# Side chains at a nanobody interface with a deazaflavin-dependent oxidoreductase

The target was a nitroreductase family deazaflavin-dependent oxidoreductase from Streptomycetaceae.

Target sequence: MLFQQAHIEAYESSDGKIGHEWMEGVYTLVLHTVGRTSGAVRKFAVIYREVDGRYVLVASRGGMDTHPNWYLNLVAQPEVQVQVAAEKFTVRAHTAEGPERAALWPLMVETFPTYAEYQQMTSRVLPVVVLTRV

Starting nanobody, numbered sequentially along the chain: EVQLVESGGGLVQPGGSLRLSCAASGSIFSDYLMAWYRQAPGKGRELVAGIKSNGNTYYADSVKGRFTISRDNAKNTLYLQMNSLRPEDTAVYYCAFIYAGSGPGLPERYWGQGTLVTVSS

Modelled complex:
Amino acid sequence: MLFQQAHIEAYESSDGKIGHEWMEGVYTLVLHTVGRTSGAVRKFAVIYREVDGRYVLVASRGGMDTHPNWYLNLVAQPEVQVQVAAEKFTVRAHTAEGPERAALWPLMVETFPTYAEYQQMTSRVLPVVVLTRV
Amino acid sequence: EVQLVESGGGLVQPGGSLRLSCAASGSIFSDYLMAWYRQAPGKGRELVAGIKSNGNTYYADSVKGRFTISRDNAKNTLYLQMNSLRPEDTAVYYCAFIYAGSGPGLPERYWGQGTLVTVSS
Repeated sequence: MLFQQAHIEAYESSDGKIGHEWMEGVYTLVLHTVGRTSGAVRKFAVIYREVDGRYVLVASRGGMDTHPNWYLNLVAQPEVQVQVAAEKFTVRAHTAEGPERAALWPLMVETFPTYAEYQQMTSRVLPVVVLTRV
Repeated sequence: EVQLVESGGGLVQPGGSLRLSCAASGSIFSDYLMAWYRQAPGKGRELVAGIKSNGNTYYADSVKGRFTISRDNAKNTLYLQMNSLRPEDTAVYYCAFIYAGSGPGLPERYWGQGTLVTVSS
């Protein structure tokens, strides 16, 4: 299991052959967000599930009470590059709300059951983010 | 890395009390959550209580009012005070450390070896 920058470096240098599967049955992508203060590219490895041709993420930050920086960057600049395995492309992000979130949240818990534990640890509603290929 | 060592488990009669400790060592950063989990024989591991670096706490419904989680920052030690113990509290109790402050979407979670609590008359 790789962490943080080492995960991203291995992922990019291997065309996702190393790091796409982060742990058994759990897959990651690399987001190239734009830092909302610096304007610089900020890369993040994030767990995803493909649902109906779209990539679904959870902004869990391990159950902490504030959003992760990658989510705040995506809200500020929602059109970003992403790498999924060997494929690189542009996506547009939106936060799932209402019935869309209600449908997607159980799927994300199925993918990574720890998300349910994280949700129990905070009153923050963990954002479910949908990436759509542009 | 974070290393976690639990202690304080043992055999106790129903209605008794125990205090579990978890000594944390290694690289401890500001944005974290520590938690107690438990695993009864033949069952999955379940979250019991958590405490965040800012002091905010969580308790499972099954233990509210009976268990108190706390942390001594000077000693880097997590505690679980367990009062009014019941036979269904019998389990191996695990300390967990969750580091969420590193920025990517991949939180790091560390586990201790566990300490056995047996509640039996």

All structures and binding effects described here were computed, not measured.

## The binder loops near target Arg61 and Met64

After S53M/A100V, the binder was predicted to bind far more loosely. Its Ser53 had only grazed target Met64, while its Ala100 had rested against target Arg61. The mutant could not be placed reliably on the target. Crowding by a larger side chain was plausible, but neither replacement could be singled out. The starting design remained the template.

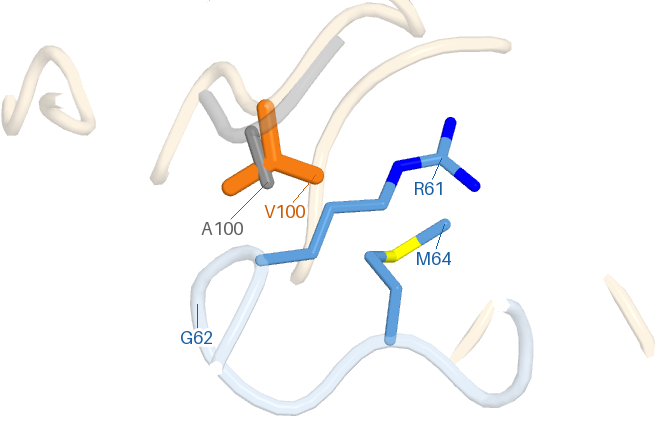
Binder replacement A100V beside target Arg61, Gly62 and Met64, with the old side chain gray, the new one orange and target residues blue. These views use one predicted model apiece and draw its polar contacts as dashes; only those that persist from model to model count as bonds in the text.

Swapping in Y32F left predicted binding about the same. With or without its hydroxyl, the binder's ring hardly reached target Met64, which suggested that the hydroxyl contributed little. Binder Pro107 lost its contact with target Gly62 at no evident cost, and Tyr32 stayed in the template.

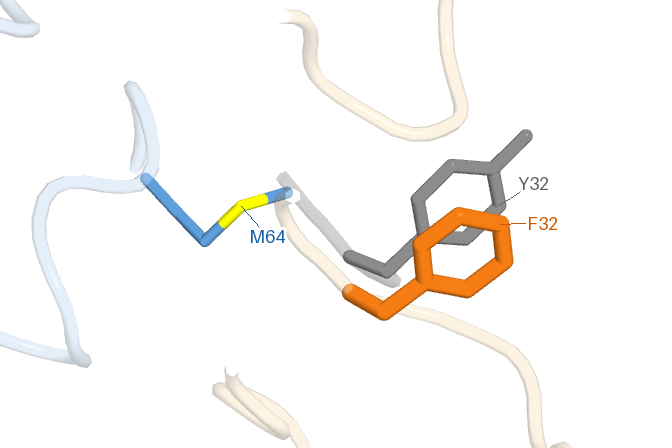
Binder replacement Y32F near target Met64.

## CDR3 and CDR1, from target Phe3 to Met64

The next replacement was E108Q, and the computed outcome was an improvement. Binder Glu108 had packed against target Phe3 and hydrogen-bonded to target Gln4. Glutamine kept the packing but lost the hydrogen bond, so no new contact explained the gain. A neutral amide may have been cheaper than a carboxylate to shield from water beside an aromatic ring. This mutant became the template.

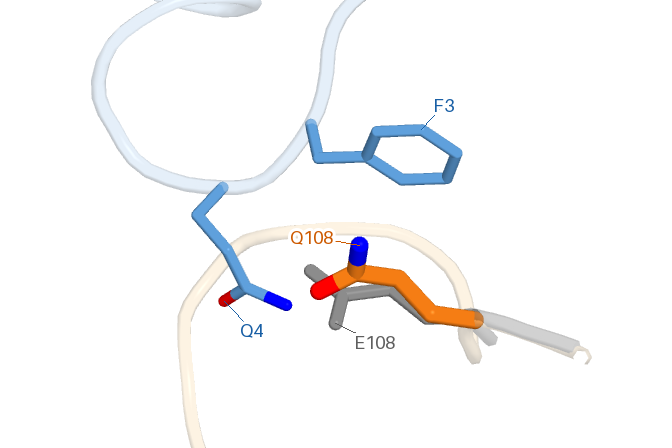
Binder replacement E108Q with target Phe3 and Gln4.

For the L33I/L106I mutant, predicted affinity improved. Binder Leu33 had touched only target Met121, whereas Ile33 also reached target Gly63 and Met64. Binder Ile106 stayed against target Trp22 and Ile47 but gave up Val46. Moving the branch closer to the backbone preserved hydrophobicity and may have improved the fit at either site. The replacements were not tested apart, and both were carried forward.

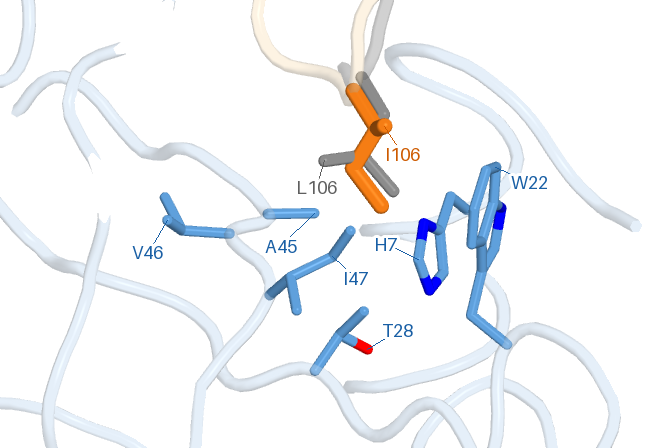
Binder replacement L106I among target residues including Trp22, Ala45, Val46 and Ile47.

In the modelled complex, S102K/P104L bound more favorably than the template. Binder Ser102 had only skimmed target Phe44 and Asn69, while Lys102 lay against target Arg61 and formed a backbone-to-backbone hydrogen bond with target Asn69. Since lysine and arginine are both positive, any benefit probably involved the lysine's hydrocarbon stretch or its backbone position.

Binder Pro104 had contacted target Gln4, Gln5, Ile8 and Phe44, with a backbone hydrogen bond to target Ala45. Leucine kept only the Gln4 contact, although binder Ile106 now packed against Ala45. Removing the proline constraint may have let the loop settle differently, but the credit could not be divided. Both replacements joined the template.

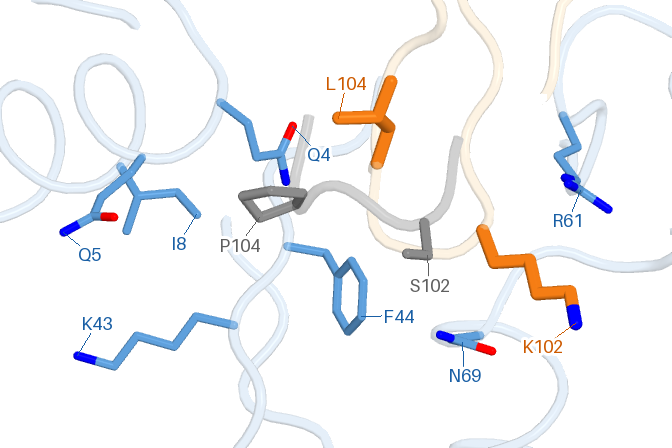
Binder replacements S102K/P104L with target residues including Gln4, Phe44, Arg61 and Asn69.

## The target helix around Tyr118 and Met121

After I98F, the binder was expected to bind more loosely. Both side chains packed against target Tyr118, so the ring found no new partner. Binder Pro107 gained contact with that tyrosine, and a hydrogen bond to target Gln4 passed from binder Gly105 to binder Gln108. These shifts did not clearly explain the decline, though a rigid ring may have fitted less well than isoleucine. The template kept Ile98.

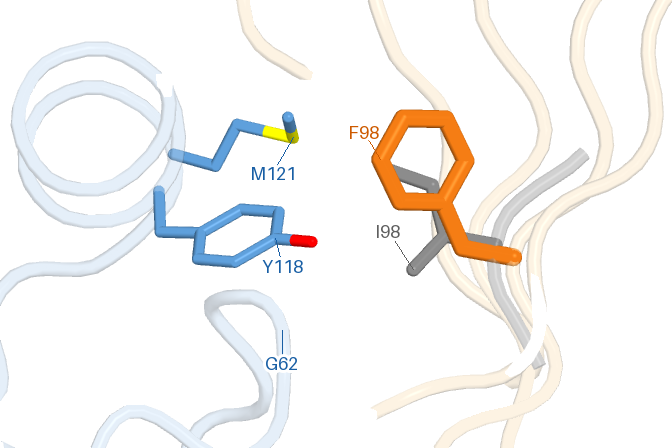
Binder replacement I98F with target Gly62, Tyr118 and Met121.

Swapping in Y58R/Y99D gave a roughly equal binder in the predictions. Binder Tyr58 had covered target Gln120 and Met121, and arginine covered Met121 and Thr122 instead. Binder Tyr99 had no lasting contact, and aspartate merely brushed target Gln4. Target Glu117 gained a salt bridge to binder Arg45 but lost its hydrogen bond to binder Tyr37, and the bond from binder Gly105 also went. The exchanges may have cancelled out, and neither replacement was kept.

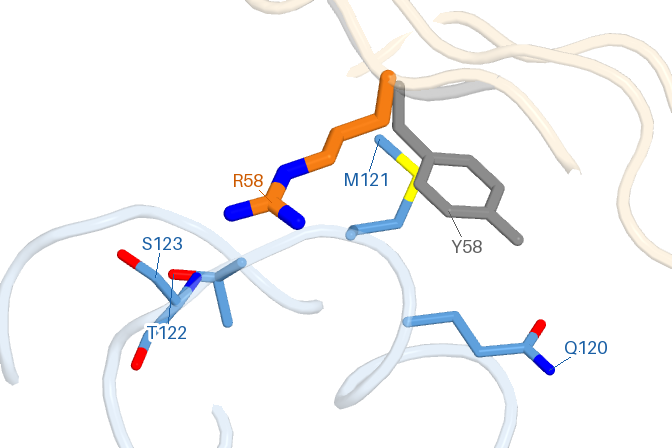
Binder replacement Y58R beside target Gln120, Met121, Thr122 and Ser123.

## CDR3 against the target's Arg61 loop

The replacement A100F produced a large decline in computed binding. Binder Ala100 had hydrogen-bonded through its backbone to target Arg61 and packed against target Met64. Phenylalanine kept the bond but leaned on target Arg61 and Gly62. Meanwhile, binder Ile98, Gly105 and Ile106 lost their respective interactions with target Tyr118, Gln4 and Ile47. The ring appeared to make room for itself at the expense of the rest of CDR3, and it was dropped.

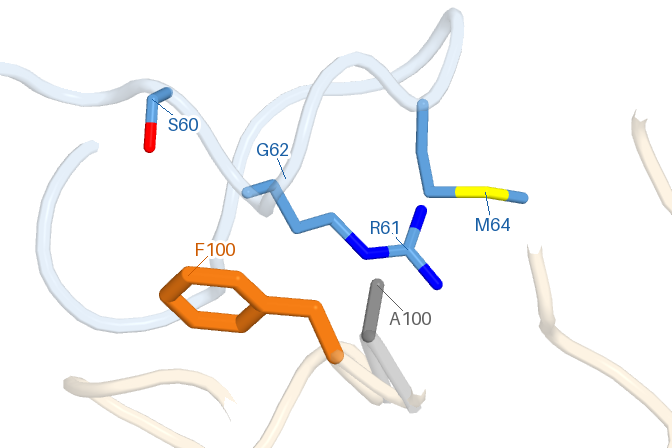
Binder replacement A100F with target Ser60, Arg61, Gly62 and Met64.

For G101L/P107N, predicted affinity fell sharply. Binder Gly101 had scarcely met target Arg61, and leucine reached target Phe3. Binder Pro107 had sat against target Arg61 and Gly62, while asparagine made packing contacts and hydrogen bonds with target Gly62 and Tyr118. The whole binder shifted, gaining other CDR3 contacts but losing the packing of its Ile33 on target Gly63 and Met121 and of its Tyr37 on target Glu117. The new bonds apparently did not repay that disruption, and the template stood.

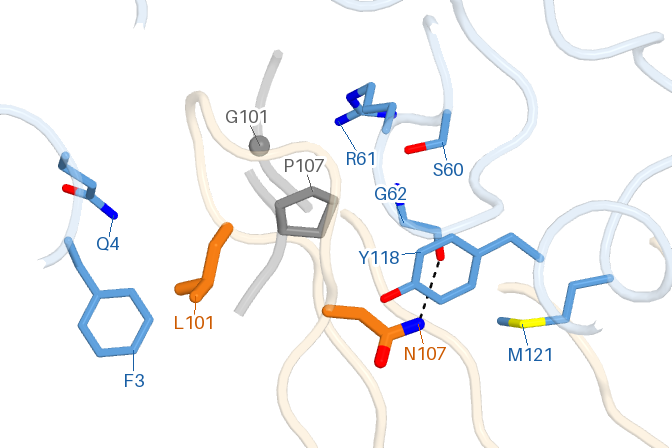
Binder replacements G101L/P107N with target residues including Phe3, Arg61, Gly62 and Tyr118.

In the modelled complex, G101W bound about as favorably as the template. Tryptophan, like glycine, made only glancing contact with target Arg61, so it probably pointed away from the interface. Bulk at binder position 101 was therefore unlikely to be the whole explanation for the previous decline. The template retained glycine.

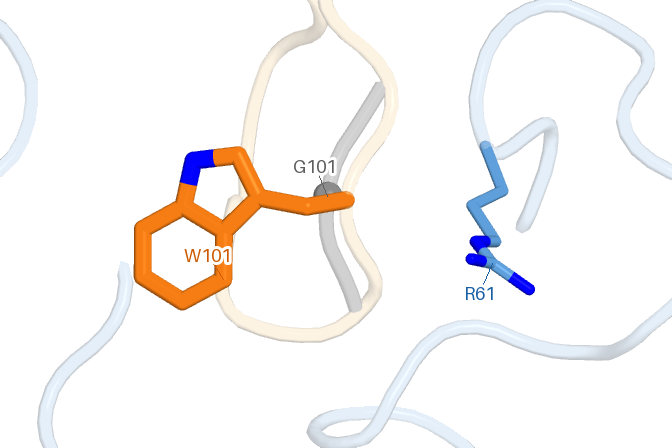
Binder replacement G101W near target Arg61.

## CDR2 and the target's Gly63 to Asp65 stretch

After K52W/G105I, the binder was predicted to bind much more weakly. Binder Lys52 had formed a salt bridge with target Asp65, hydrogen-bonded to the backbones of target Gly63 and Met121, and packed against target Met64. Binder Gly105 had supplied a backbone hydrogen bond to target Gln4. No dependable complex emerged for the mutant, which was discarded. Tryptophan could not supply the lysine's charge, but a branched residue in place of the loop glycine could also have contributed.

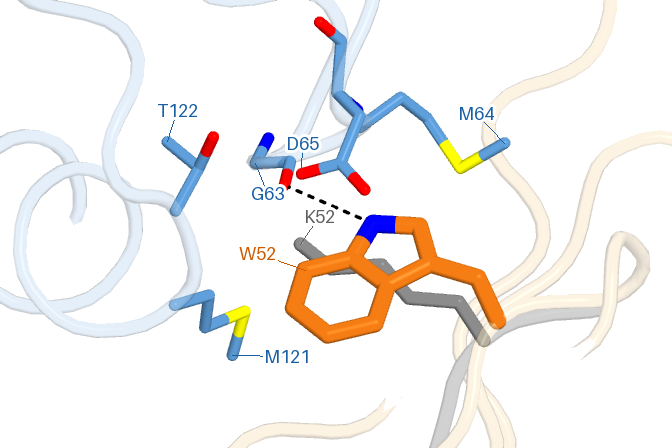
Binder replacement K52W with target Gly63, Met64, Asp65, Met121 and Thr122.

Swapping in S53T made little difference to expected binding. Binder Ser53 had been at the edge of target Met64, and threonine made no persistent contact, consistent with a peripheral position. The hydrogen bond from binder Gly105 to target Gln4 disappeared without a clear penalty. Serine stayed in the template.

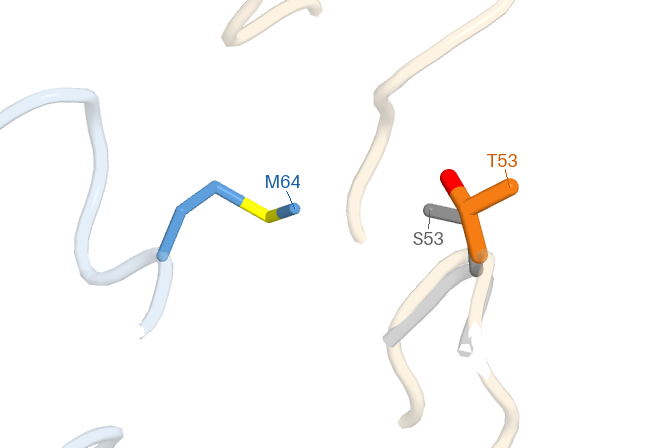
Binder replacement S53T near target Met64.

## Target Gln4 and the polar contacts

With L104T, the computed outcome was essentially no change. Threonine packed against target Gln4 as leucine had, suggesting that this contact did not need a large hydrophobic group. Binder Ala100 picked up target Arg61 and binder Pro107 picked up target Tyr118, with no evident benefit. The replacement was not adopted.

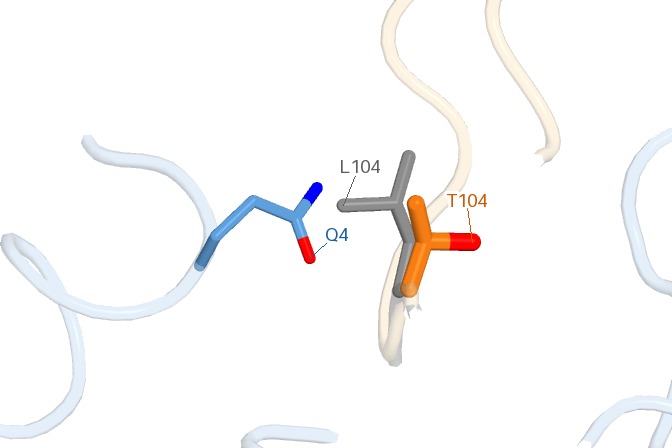
Binder replacement L104T beside target Gln4.

For L104Y/R109E, predicted affinity held about steady. Tyrosine also packed against target Gln4. Binder Arg109 had hydrogen-bonded to target Thr114 and formed a salt bridge with target Glu117, whereas glutamate hydrogen-bonded to target Tyr118. Target Glu117 lost its bond to binder Tyr37 but paired with binder Arg45, which may have cushioned the charge reversal. The template was unchanged.

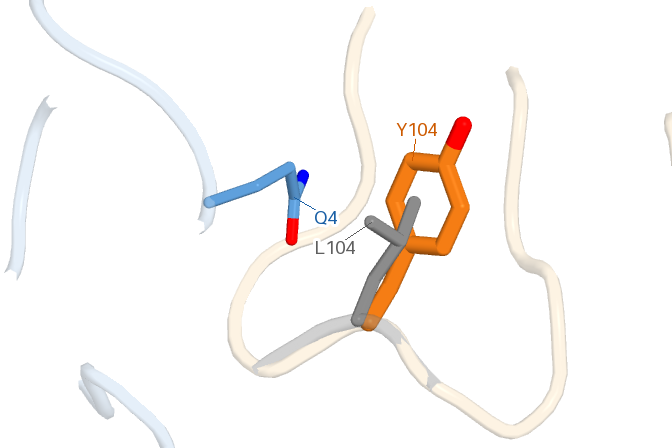
Binder replacement L104Y beside target Gln4.

In the modelled complex, N56T/L104I bound about as well as the template. Isoleucine preserved the packing on target Gln4, while threonine lost the hydrogen bond that binder Asn56 had made to target Asp65. That bond may have been dispensable because binder Lys52 still engaged the aspartate, or offset by new contacts such as binder Ile106 with target Val46. Neither replacement was retained.

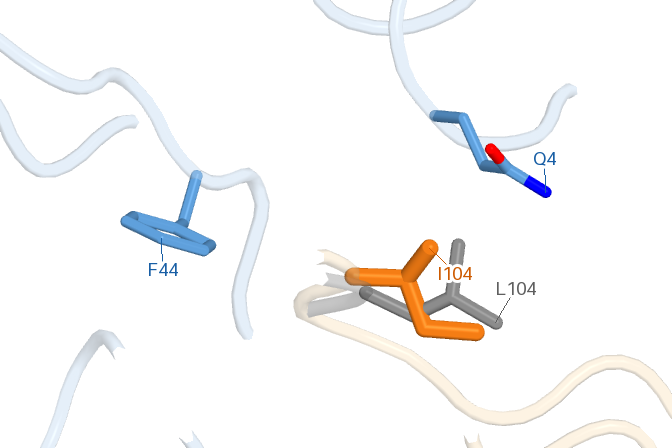
Binder replacement L104I with target Gln4 and Phe44.

## CDR2 and CDR3 around target Met121 and Asn69

After K52V/P107W, the binder was expected to bind far more loosely. Valine lacked the reach and charge that binder Lys52 had offered target Gly63, Asp65 and Met121. Tryptophan put a large ring where binder Pro107 had fitted against target Arg61 and Gly62. The mutant's placement was too uncertain to show new contacts, and either replacement could have been responsible. Both were dropped.

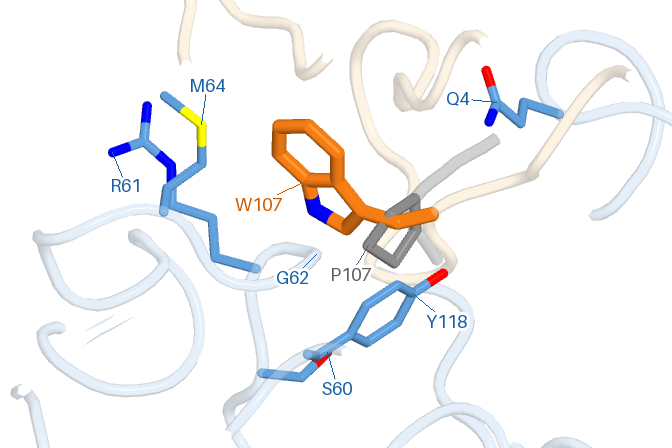
Binder replacement P107W among target residues including Ser60, Arg61, Gly62 and Tyr118.

Swapping in Y58S/G103M left predicted binding roughly level. Binder Ser58 still touched target Met121, and binder Leu47 took up the contact with target Gln120, perhaps compensating for the missing ring. Binder Met103, like the glycine before it, only grazed target Phe44 and Asn69. Binder Lys52 lost its bond to target Gly63 and its packing on target Met121 but kept its salt bridge. The template stayed as it was.

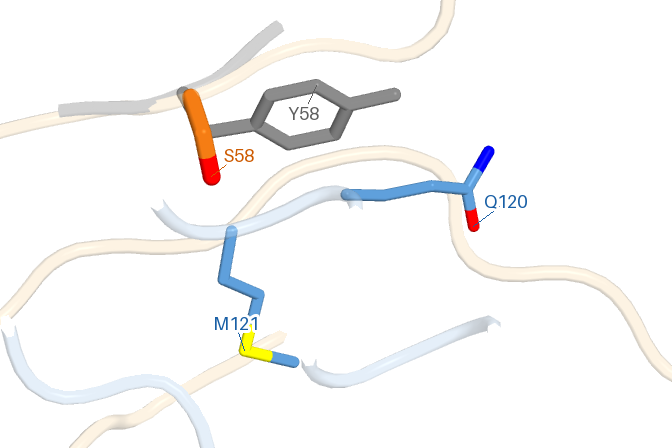
Binder replacement Y58S with target Gln120 and Met121.

The pair Y58G/K102Y brought a steep decline in computed binding. Binder Gly58 lost the tyrosine's contacts with both target Gln120 and Met121. Binder Tyr102 reproduced the lysine's packing on target Arg61 and its backbone bond to target Asn69. Suspicion fell on position 58, where the tolerated arginine and serine had both kept Met121 and where glycine might also loosen the backbone. A cost from K102Y could not be excluded, and neither replacement was kept.

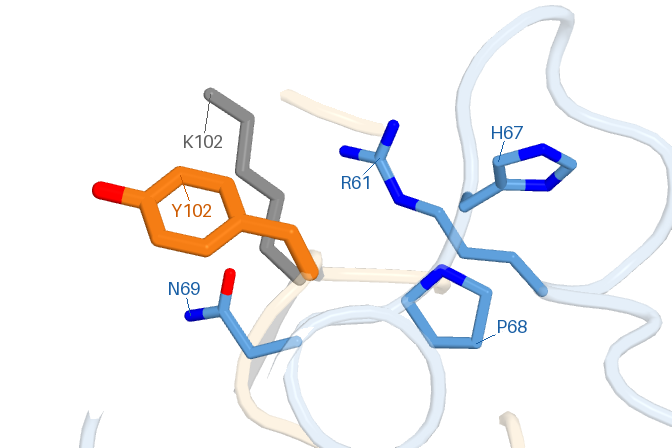
Binder replacement K102Y with target Arg61, His67, Pro68 and Asn69.

## The interface as a whole

The best design carried L33I/S102K/P104L/L106I/E108Q. It was predicted to bind far better than the starting nanobody, with a confidently modelled interface.

Final sequence: EVQLVESGGGLVQPGGSLRLSCAASGSIFSDYIMAWYRQAPGKGRELVAGIKSNGNTYYADSVKGRFTISRDNAKNTLYLQMNSLRPEDTAVYYCAFIYAGKGLGIPQRYWGQGTLVTVSS

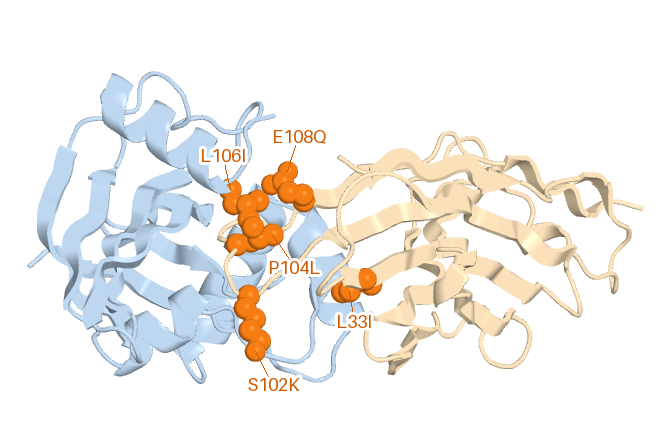
The final complex, with the target pale blue, the binder pale orange and side chains that differ from the start shown as orange spheres.

The predictions favored a binder that held the target's Arg61 to Asp65 loop together with its Glu117 to Met121 helix. Binder Ile33 and positively charged Lys52 bridged the two. Binder Asp31, Ala100, Lys102 and Pro107 lined the loop, while binder Tyr37, Leu47, Tyr58 and Ile98 met the helix. Branched aliphatic side chains suited binder positions 33, 98 and 106, the last against target Trp22 and Ile47, and neutral glutamine was preferred to glutamate at 108. Binder position 104 accepted several kinds of side chain.

The predictions disfavored phenylalanine at binder position 98 and especially at 100. With less certainty, because the replacements came in pairs, they also argued against giving up binder Lys52 or Pro107, or removing the side chain at 58 entirely. They favored modest changes that preserved the hold on both loop and helix over new contacts that disturbed it.